Side-chain replacements in a nanobody against a cupin domain protein

The target is a cupin type-2 domain-containing protein from Rhodobacterales, and the binder is a nanobody of 112 residues. All structures and binding effects here are computed rather than measured, and may be mistaken. Residues are numbered sequentially along each chain, with no antibody numbering scheme.

Target sequence: MSDYVPAEVTVFADDDRVRVTRFRFPPRGETGWHVHAHAYVVTPTVGGVLTMVDAEGNATEHTLTTGEAYYRPSGVAHNVVNLSDAVVEFVETEIK

Starting design: EVQLVESGGGLVQAGGSLRLSCVASGIIVSDSILAWYRQPPGNERDWVATINGDLTAYADSVKGRFTVSRDNAKNTLYLQMNSLEPEDTATYYCWDLYNQIWGQGTLVTVSS

The predicted pose of the binder on its target:
Amino acid sequence: MSDYVPAEVTVFADDDRVRVTRFRFPPRGETGWHVHAHAYVVTPTVGGVLTMVDAEGNATEHTLTTGEAYYRPSGVAHNVVNLSDAVVEFVETEIK
Amino acid sequence: EVQLVESGGGLVQAGGSLRLSCVASGIIVSDSILAWYRQPPGNERDWVATINGDLTAYADSVKGRFTVSRDNAKNTLYLQMNSLEPEDTATYYCWDLYNQIWGQGTLVTVSS
Repeated sequence: MSDYVPAEVTVFADDDRVRVTRFRFPPRGETGWHVHAHAYVVTPTVGGVLTMVDAEGNATEHTLTTGEAYYRPSGVAHNVVNLSDAVVEFVETEIK
Repeated sequence: EVQLVESGGGLVQAGGSLRLSCVASGIIVSDSILAWYRQPPGNERDWVATINGDLTAYADSVKGRFTVSRDNAKNTLYLQMNSLEPEDTATYYCWDLYNQIWGQGTLVTVSS
């Protein structure tokens, strides 16, 4: 286990068409390693900077702006971590 | 109540194989994102493998030697470990993303 704490994960909907999940990251919060089987939309509710760590260990910062949603394809394994000092939060909508 | 229960750990010679099981209750394994982690003695817990639907991913240290899979009818996650090395000695945990929950772990010891 890393020195991170788990992100708060709340599933709002999960049916044949969509899965809607809120991820809330306290400082040092992490999703855990996962891979996306479906394309998805990210809707930041509390903007900030998250770090995406890929399976090769590469870390990429991504800035989330509150209310500015964006689309991501399915695909790669990563762990998402909050290395900032502020809470970051988004809603993830997977399109099945 | 969501519960994950690992089994199948034990003592195995280097070069050997072992299959770990993680039986889930309170979730449906085919609908979740699940992973295996391991914690070597005196070290932090490290990611090993992840499964989501038909997709799998592996840490570099185990790629080509370990295979994660599931049996939907038994609601069970598996980790097939081949070509085991002493460095694979650890307590292995299964984990569920949506509930952020761990199993109790199963100890694997690889002797040289």

The starting design lies along a target loop running from Thr31 to Ala37. Framework Tyr37 and CDR2 Thr50 hydrogen-bond to the backbone of target Trp33, and CDR2 Asn52 to that of target Val35. The binder's Ile33, Trp47, Leu55 and Trp95 add nonpolar contact along this stretch. In CDR3, Leu97 meets target Phe23 and His34, Tyr98 covers strand residues around target Arg19, and Gln100 reaches target Pro6 and Val9. Each candidate is made from the best design so far, called the baseline, and compared with it.

1. In comparison to the baseline, the binder carrying L55V+Y98H shows a predicted gain in affinity. In CDR2, the shorter Val55 touches target Val35 and Ala37 as leucine does. In CDR3, His98 keeps tyrosine's contacts with target Val11, Arg19 and Thr21 and its hydrogen bond to Arg19, but lacks the bond to target Glu94. Binder Thr50 gains contact with target Val35, and Leu97 with target Thr31. Smaller side chains may let the surfaces settle closer, though neither replacement can be credited alone. Both enter the baseline.

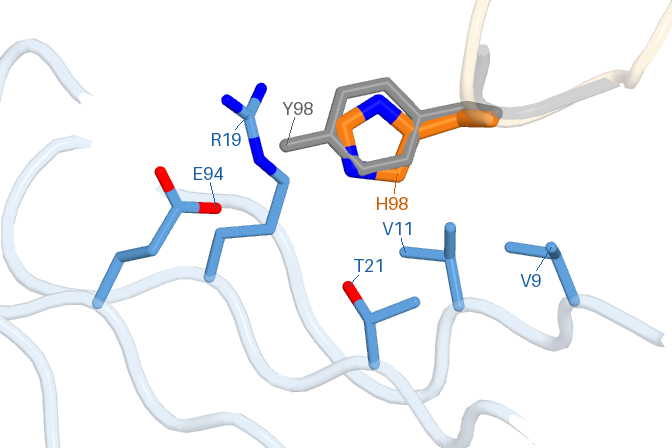
Y98H beside target Val9, Val11, Arg19, Thr21 and Glu94, with the old side chain gray, the new one orange and the target's residues blue. Throughout, dashed lines are the polar contacts of just the one model drawn; the text follows the consensus of the predictions, so the two can differ.

2. The predicted binding call for V55L+L97F is a loss. Leu55 meets target Val35 and Ala37 just as valine does, and Phe97 retains leucine's partners, target Phe23, Thr31 and His34. The unchanged contacts do not explain the result, and either replacement could be responsible. The baseline stays.

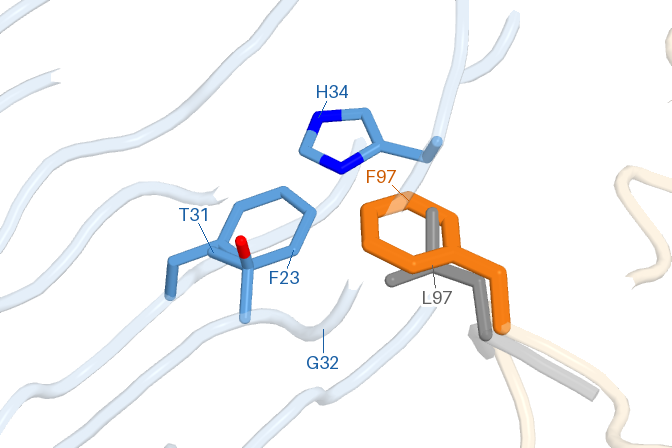
L97F with target Phe23, Thr31, Gly32 and His34.

3. L97K yields a binder predicted to grip the target far less firmly than the baseline. Lys97 still touches target Phe23 and His34 and forms a salt bridge with target Glu92, but loses target Thr31. The ion pair probably cannot repay the cost of drawing a charge out of water into a site suited to a branched hydrocarbon. Leu97 is kept.

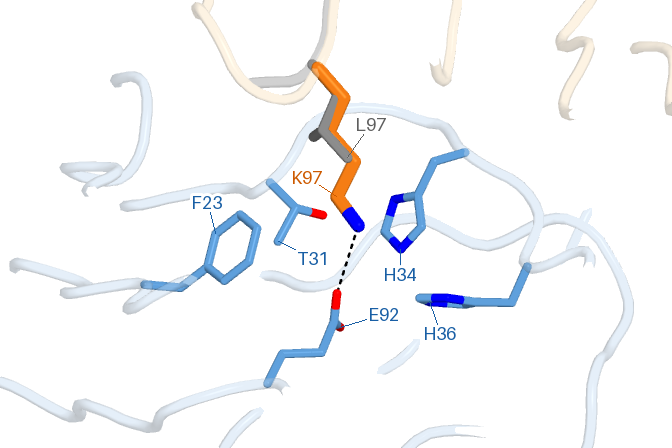
L97K with target Phe23, Thr31, His34, His36 and Glu92.

4. With Q100K in place, the binder is predicted to underperform the baseline by a wide margin. Gln100 rests against target Pro6 and Val9 and hydrogen-bonds to the backbone of target Thr31. The lysine variant cannot be placed reliably on the target, so its contacts are unknown. A longer, charged side chain may be unable to reproduce the neutral amide's fit. Gln100 stays.

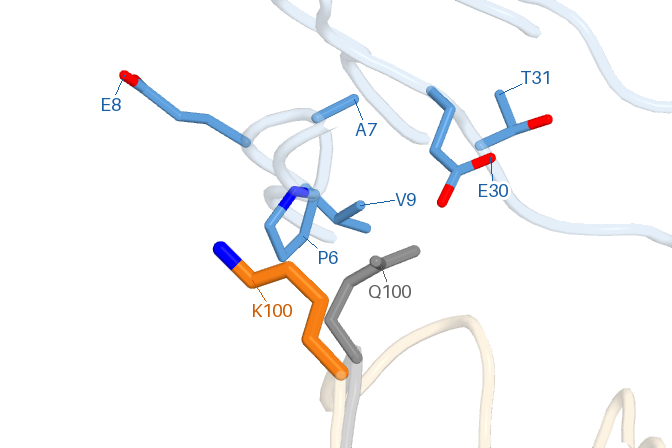
Q100K with target Pro6, Ala7, Glu8, Val9, Glu30 and Thr31.

5. L97D+H98D is expected to leave the binder holding the target much less tightly. No dependable arrangement of the complex emerges. Short, charged side chains replace both the leucine against target Phe23 and the ring over target Val11 and Thr21. Burying carboxylates here is plausibly costly, even with target Arg19 nearby, but the two effects cannot be separated. Neither is adopted.

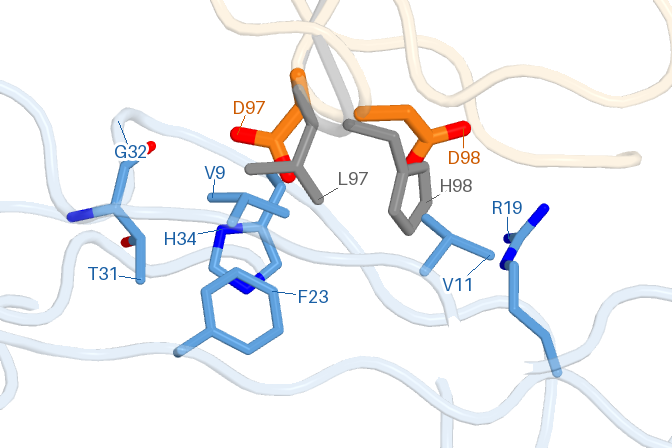
L97D+H98D laid onto the earlier design's pose, with target Val9, Val11, Arg19, Phe23, Thr31, Gly32 and His34.

6. Relative to the baseline, the binder carrying Q100Y shows a large predicted loss of affinity. Tyr100 keeps target Pro6 and hydrogen-bonds to target Glu30, but gives up target Val9 and the bond to the Thr31 backbone. Elsewhere, binder Asp31 loses its backbone bond to target Arg19, Trp47 loses target Ala77, and Leu97 loses target Thr31, while Ala57 gains target Val35. These scattered changes suggest that the bulky ring shifts the whole binder. Glutamine is retained.

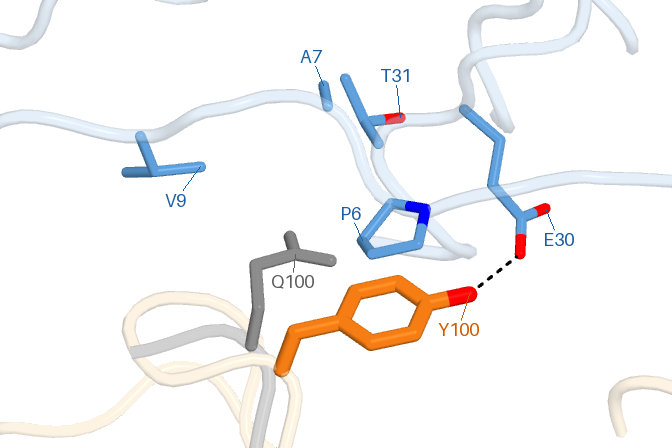
Q100Y with target Pro6, Ala7, Val9, Glu30 and Thr31.

7. The computed call for L97N is a large loss of binding. Leucine's contacts with target Phe23, Thr31 and His34 give way to a complex of uncertain geometry. Asparagine is close to leucine in shape and carries no charge, so its polarity is the likely problem. The baseline is unchanged.

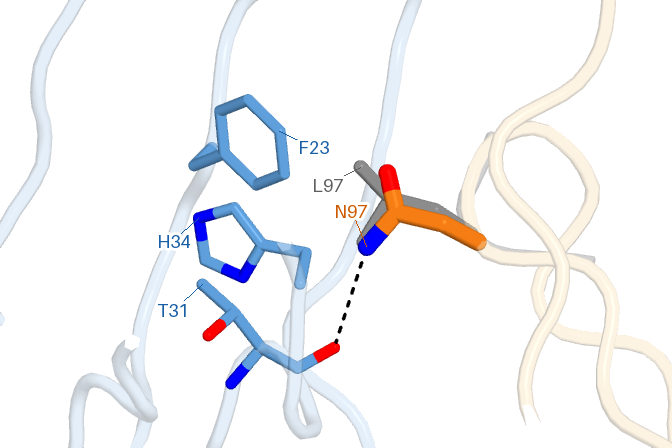
L97N with target Phe23, Thr31 and His34.

8. Y58F+H98N gives a binder with a far weaker predicted grip than the baseline. CDR2 Tyr58 only grazes target Ala55, and Phe58 makes no lasting contact. Asn98 keeps target Val11 and the hydrogen bond to target Arg19, but no longer lies against Arg19 or Thr21. Binder Asn52 also loses target Ala37. Removing the ring at 98 seems the likelier cause, although this pair does not isolate it. Both are dropped.

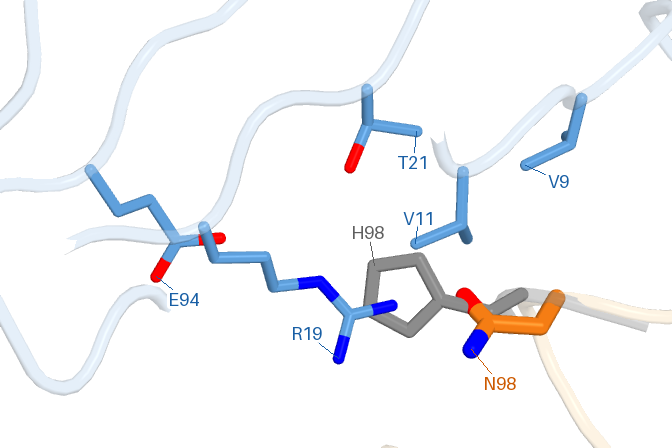
H98N with target Val9, Val11, Arg19, Thr21 and Glu94.

9. With V55R in place, the binder roughly matches the baseline in predicted binding. Arg55 preserves contact with target Val35 and Ala37 and adds hydrogen bonds to target Ser74 and the backbone of Gly75. Those bonds may only offset the cost of taking a flexible, charged side chain from water and fixing it in place. Val55 remains.

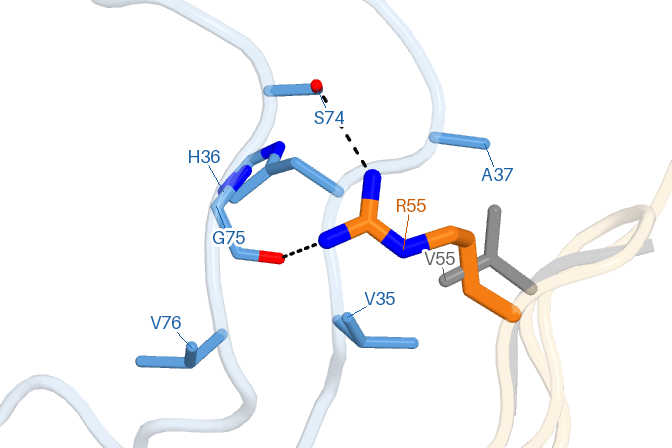
V55R with target Val35, His36, Ala37, Ser74, Gly75 and Val76.

10. V55F+L97V leaves the binder attached much less tightly, by prediction. The modelled complex is too uncertain to show new contacts. Phenylalanine might crowd target Val35 and Ala37, or the shorter valine might fall short of target Phe23 and His34, and both could contribute. Neither is carried forward.

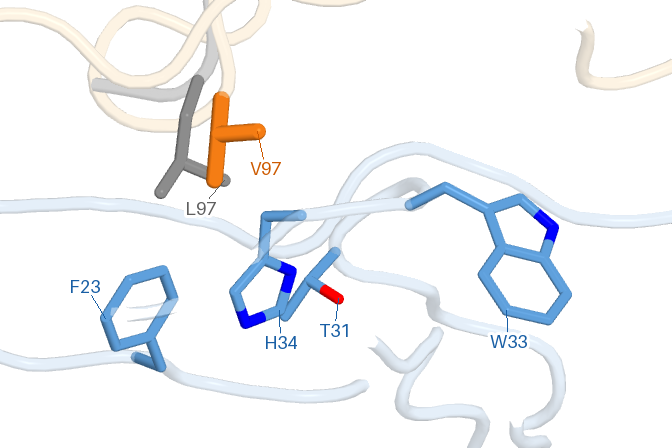
L97V with target Phe23, Thr31, Trp33 and His34.

11. Compared with the baseline, the binder carrying T50V shows a gain in predicted affinity. Thr50 hydrogen-bonds to the backbone of target Trp33 and touches target His34 and Val35. Valine, nearly the same shape with a methyl for the hydroxyl, gives up that bond and nestles against Trp33 as well as His34 and Val35. Nonpolar contact appears to be worth more here than a hydroxyl that must shed its water. T50V joins the baseline.

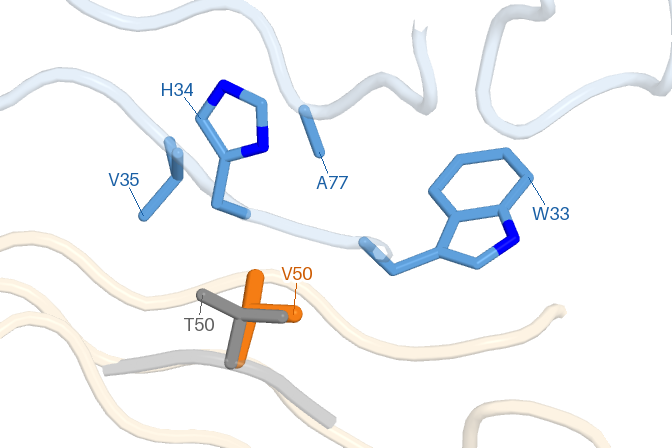
T50V with target Trp33, His34, Val35 and Ala77.

12. The predicted call for I33W+V55L is essentially no change in binding. In CDR1, Ile33 touches target His34, whereas the larger tryptophan also reaches target His36 and Glu94. Meanwhile, Leu55 keeps target Val35 but loses Ala37. A gain and a loss may cancel, or both replacements may be neutral. The baseline stands.

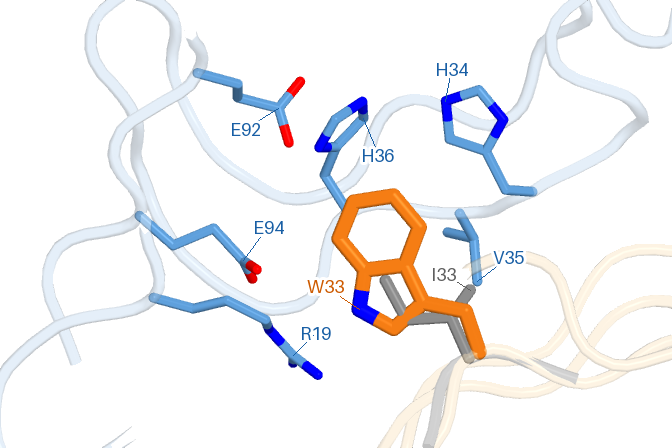
I33W with target Arg19, His34, Val35, His36, Glu92 and Glu94.

13. L97N, now on the baseline containing Val50, yields a binder predicted to hold the target far less firmly. As in candidate 7, no trustworthy placement is found. The gain at position 50 evidently does not make up for removing the leucine beside target Phe23, Thr31 and His34. Leu97 stays.

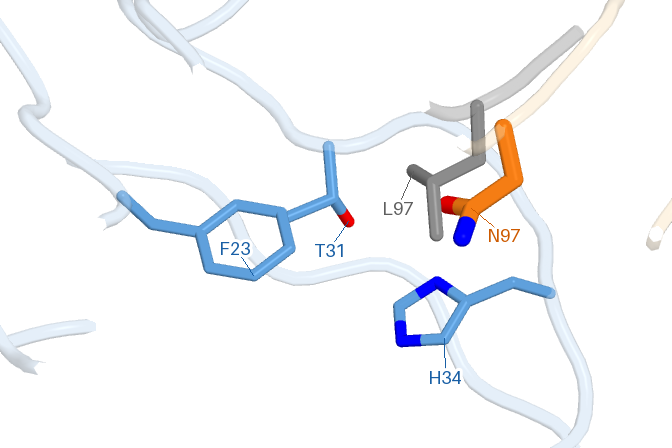
L97N on the Val50 design, with target Phe23, Thr31 and His34.

14. With N52I in place, the binder falls far short of the baseline in predicted binding. Asn52 hydrogen-bonds to the backbone of target Val35 and touches target Val35 and Ala37. The isoleucine variant has no well-defined bound position. Its side chain cannot hydrogen-bond, so it may leave the loop's backbone without a partner, and its branching may also fit poorly. It is not adopted.

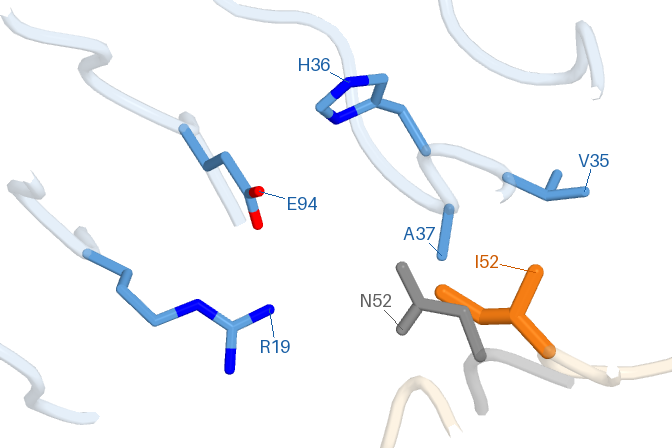
N52I with target Arg19, Val35, His36, Ala37 and Glu94.

15. H98R is predicted to leave the binder far less tightly bound. His98 lies over target Val11, Arg19 and Thr21, while the arginine variant cannot be positioned with confidence. A long cation next to target Arg19 would plausibly be repelled, and it lacks the compact ring that covers this strand surface. His98 is kept.

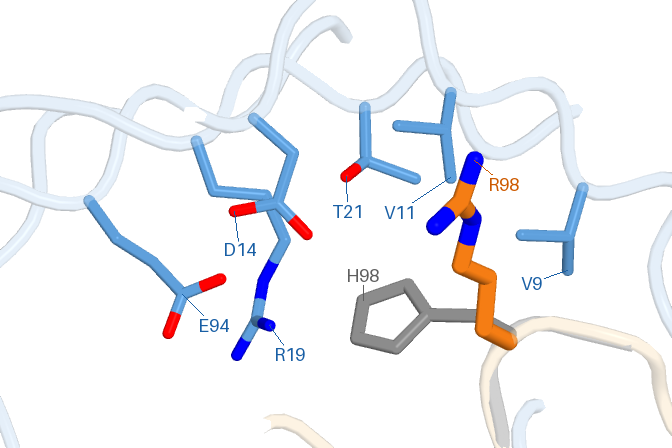
H98R laid onto the earlier design's pose, with target Val9, Val11, Asp14, Arg19, Thr21 and Glu94.

16. Against the baseline, the binder carrying A57Q shows about the same predicted affinity. CDR2 Ala57 just brushes target Ala77, whereas glutamine leans on it and hydrogen-bonds to its backbone. At what seems to be the interface's rim, such a bond may simply replace one with water. Ala57 remains.

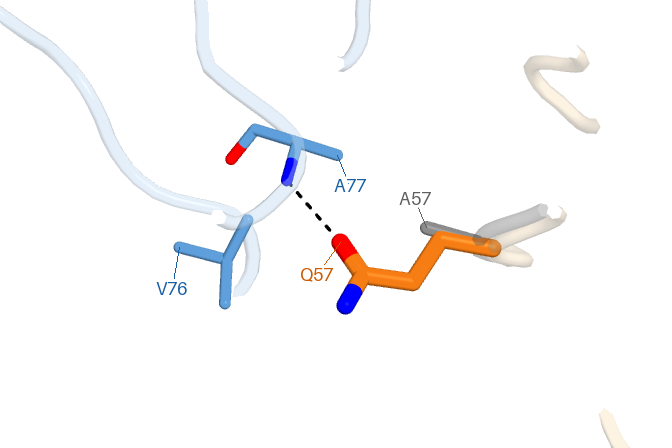
A57Q with target Val76 and Ala77.

17. The computed binding call for N52D is a gain. Asp52 keeps target Val35 and Ala37, adds target His36, and hydrogen-bonds to the backbone of Ala37 instead of Val35. Binder Ile33 also gains target His36. A carboxylate is a strong acceptor for a backbone NH, and this, with the added contact, may outweigh the like charge of nearby target Glu94. N52D enters the baseline.

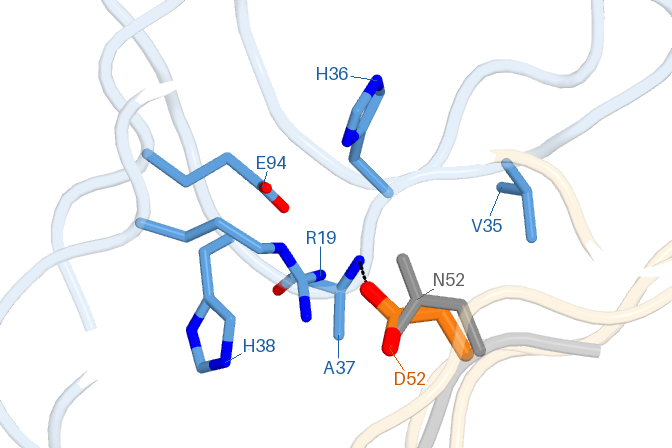
N52D with target Arg19, Val35, His36, Ala37, His38 and Glu94.

18. V55Y produces a binder predicted to grip the target much less firmly than the baseline. Tyr55 retains target Val35 and Ala37, reaches target Gly75 and hydrogen-bonds to target Ser74. Binder Ile33 trades target Arg19 for His34. These contacts do not explain so large a drop. Since arginine is tolerated on an earlier baseline, the ring's rigidity is a likelier culprit than length. Val55 stays.

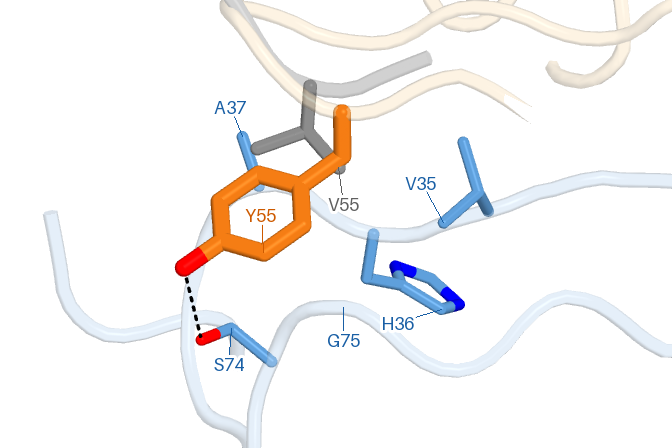
V55Y with target Val35, His36, Ala37, Ser74 and Gly75.

The best design is candidate 17, which differs from the start by T50V+N52D+L55V+Y98H. It is predicted to bind far better than the starting design, and its interface is modelled with confidence.

Final design: EVQLVESGGGLVQAGGSLRLSCVASGIIVSDSILAWYRQPPGNERDWVAVIDGDVTAYADSVKGRFTVSRDNAKNTLYLQMNSLEPEDTATYYCWDLHNQIWGQGTLVTVSS

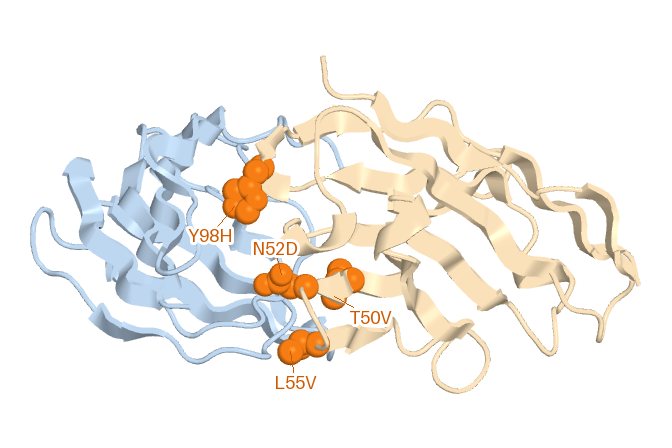
The whole final complex, with the target pale blue, the binder pale orange and the side chains that differ from the start as orange spheres.

Along the target loop from Trp33 to Ala37, the predictions favor compact CDR2 side chains: nonpolar valine at 50, and at 52 a short polar residue that bonds to the backbone, preferably aspartate. Valine suits 55, where arginine is also tolerated. Binder Tyr37, Trp47 and Trp95 support this loop region, but are never varied.

In CDR3, the predictions favor leucine at 97 against target Phe23, Thr31 and His34, and glutamine at 100 for the backbone of target Thr31. At 98 they favor a ring over target Val11, Arg19 and Thr21, with histidine's advantage over tyrosine seen only alongside L55V.

They argue against polar or charged residues at 97, arginine at 98, lysine or tyrosine at 100, isoleucine at 52 and tyrosine at 55. Extra hydrogen bonds from positions 55 and 57 bring no predicted gain, so a close, chemically matched fit appears to matter more to this target than added reach.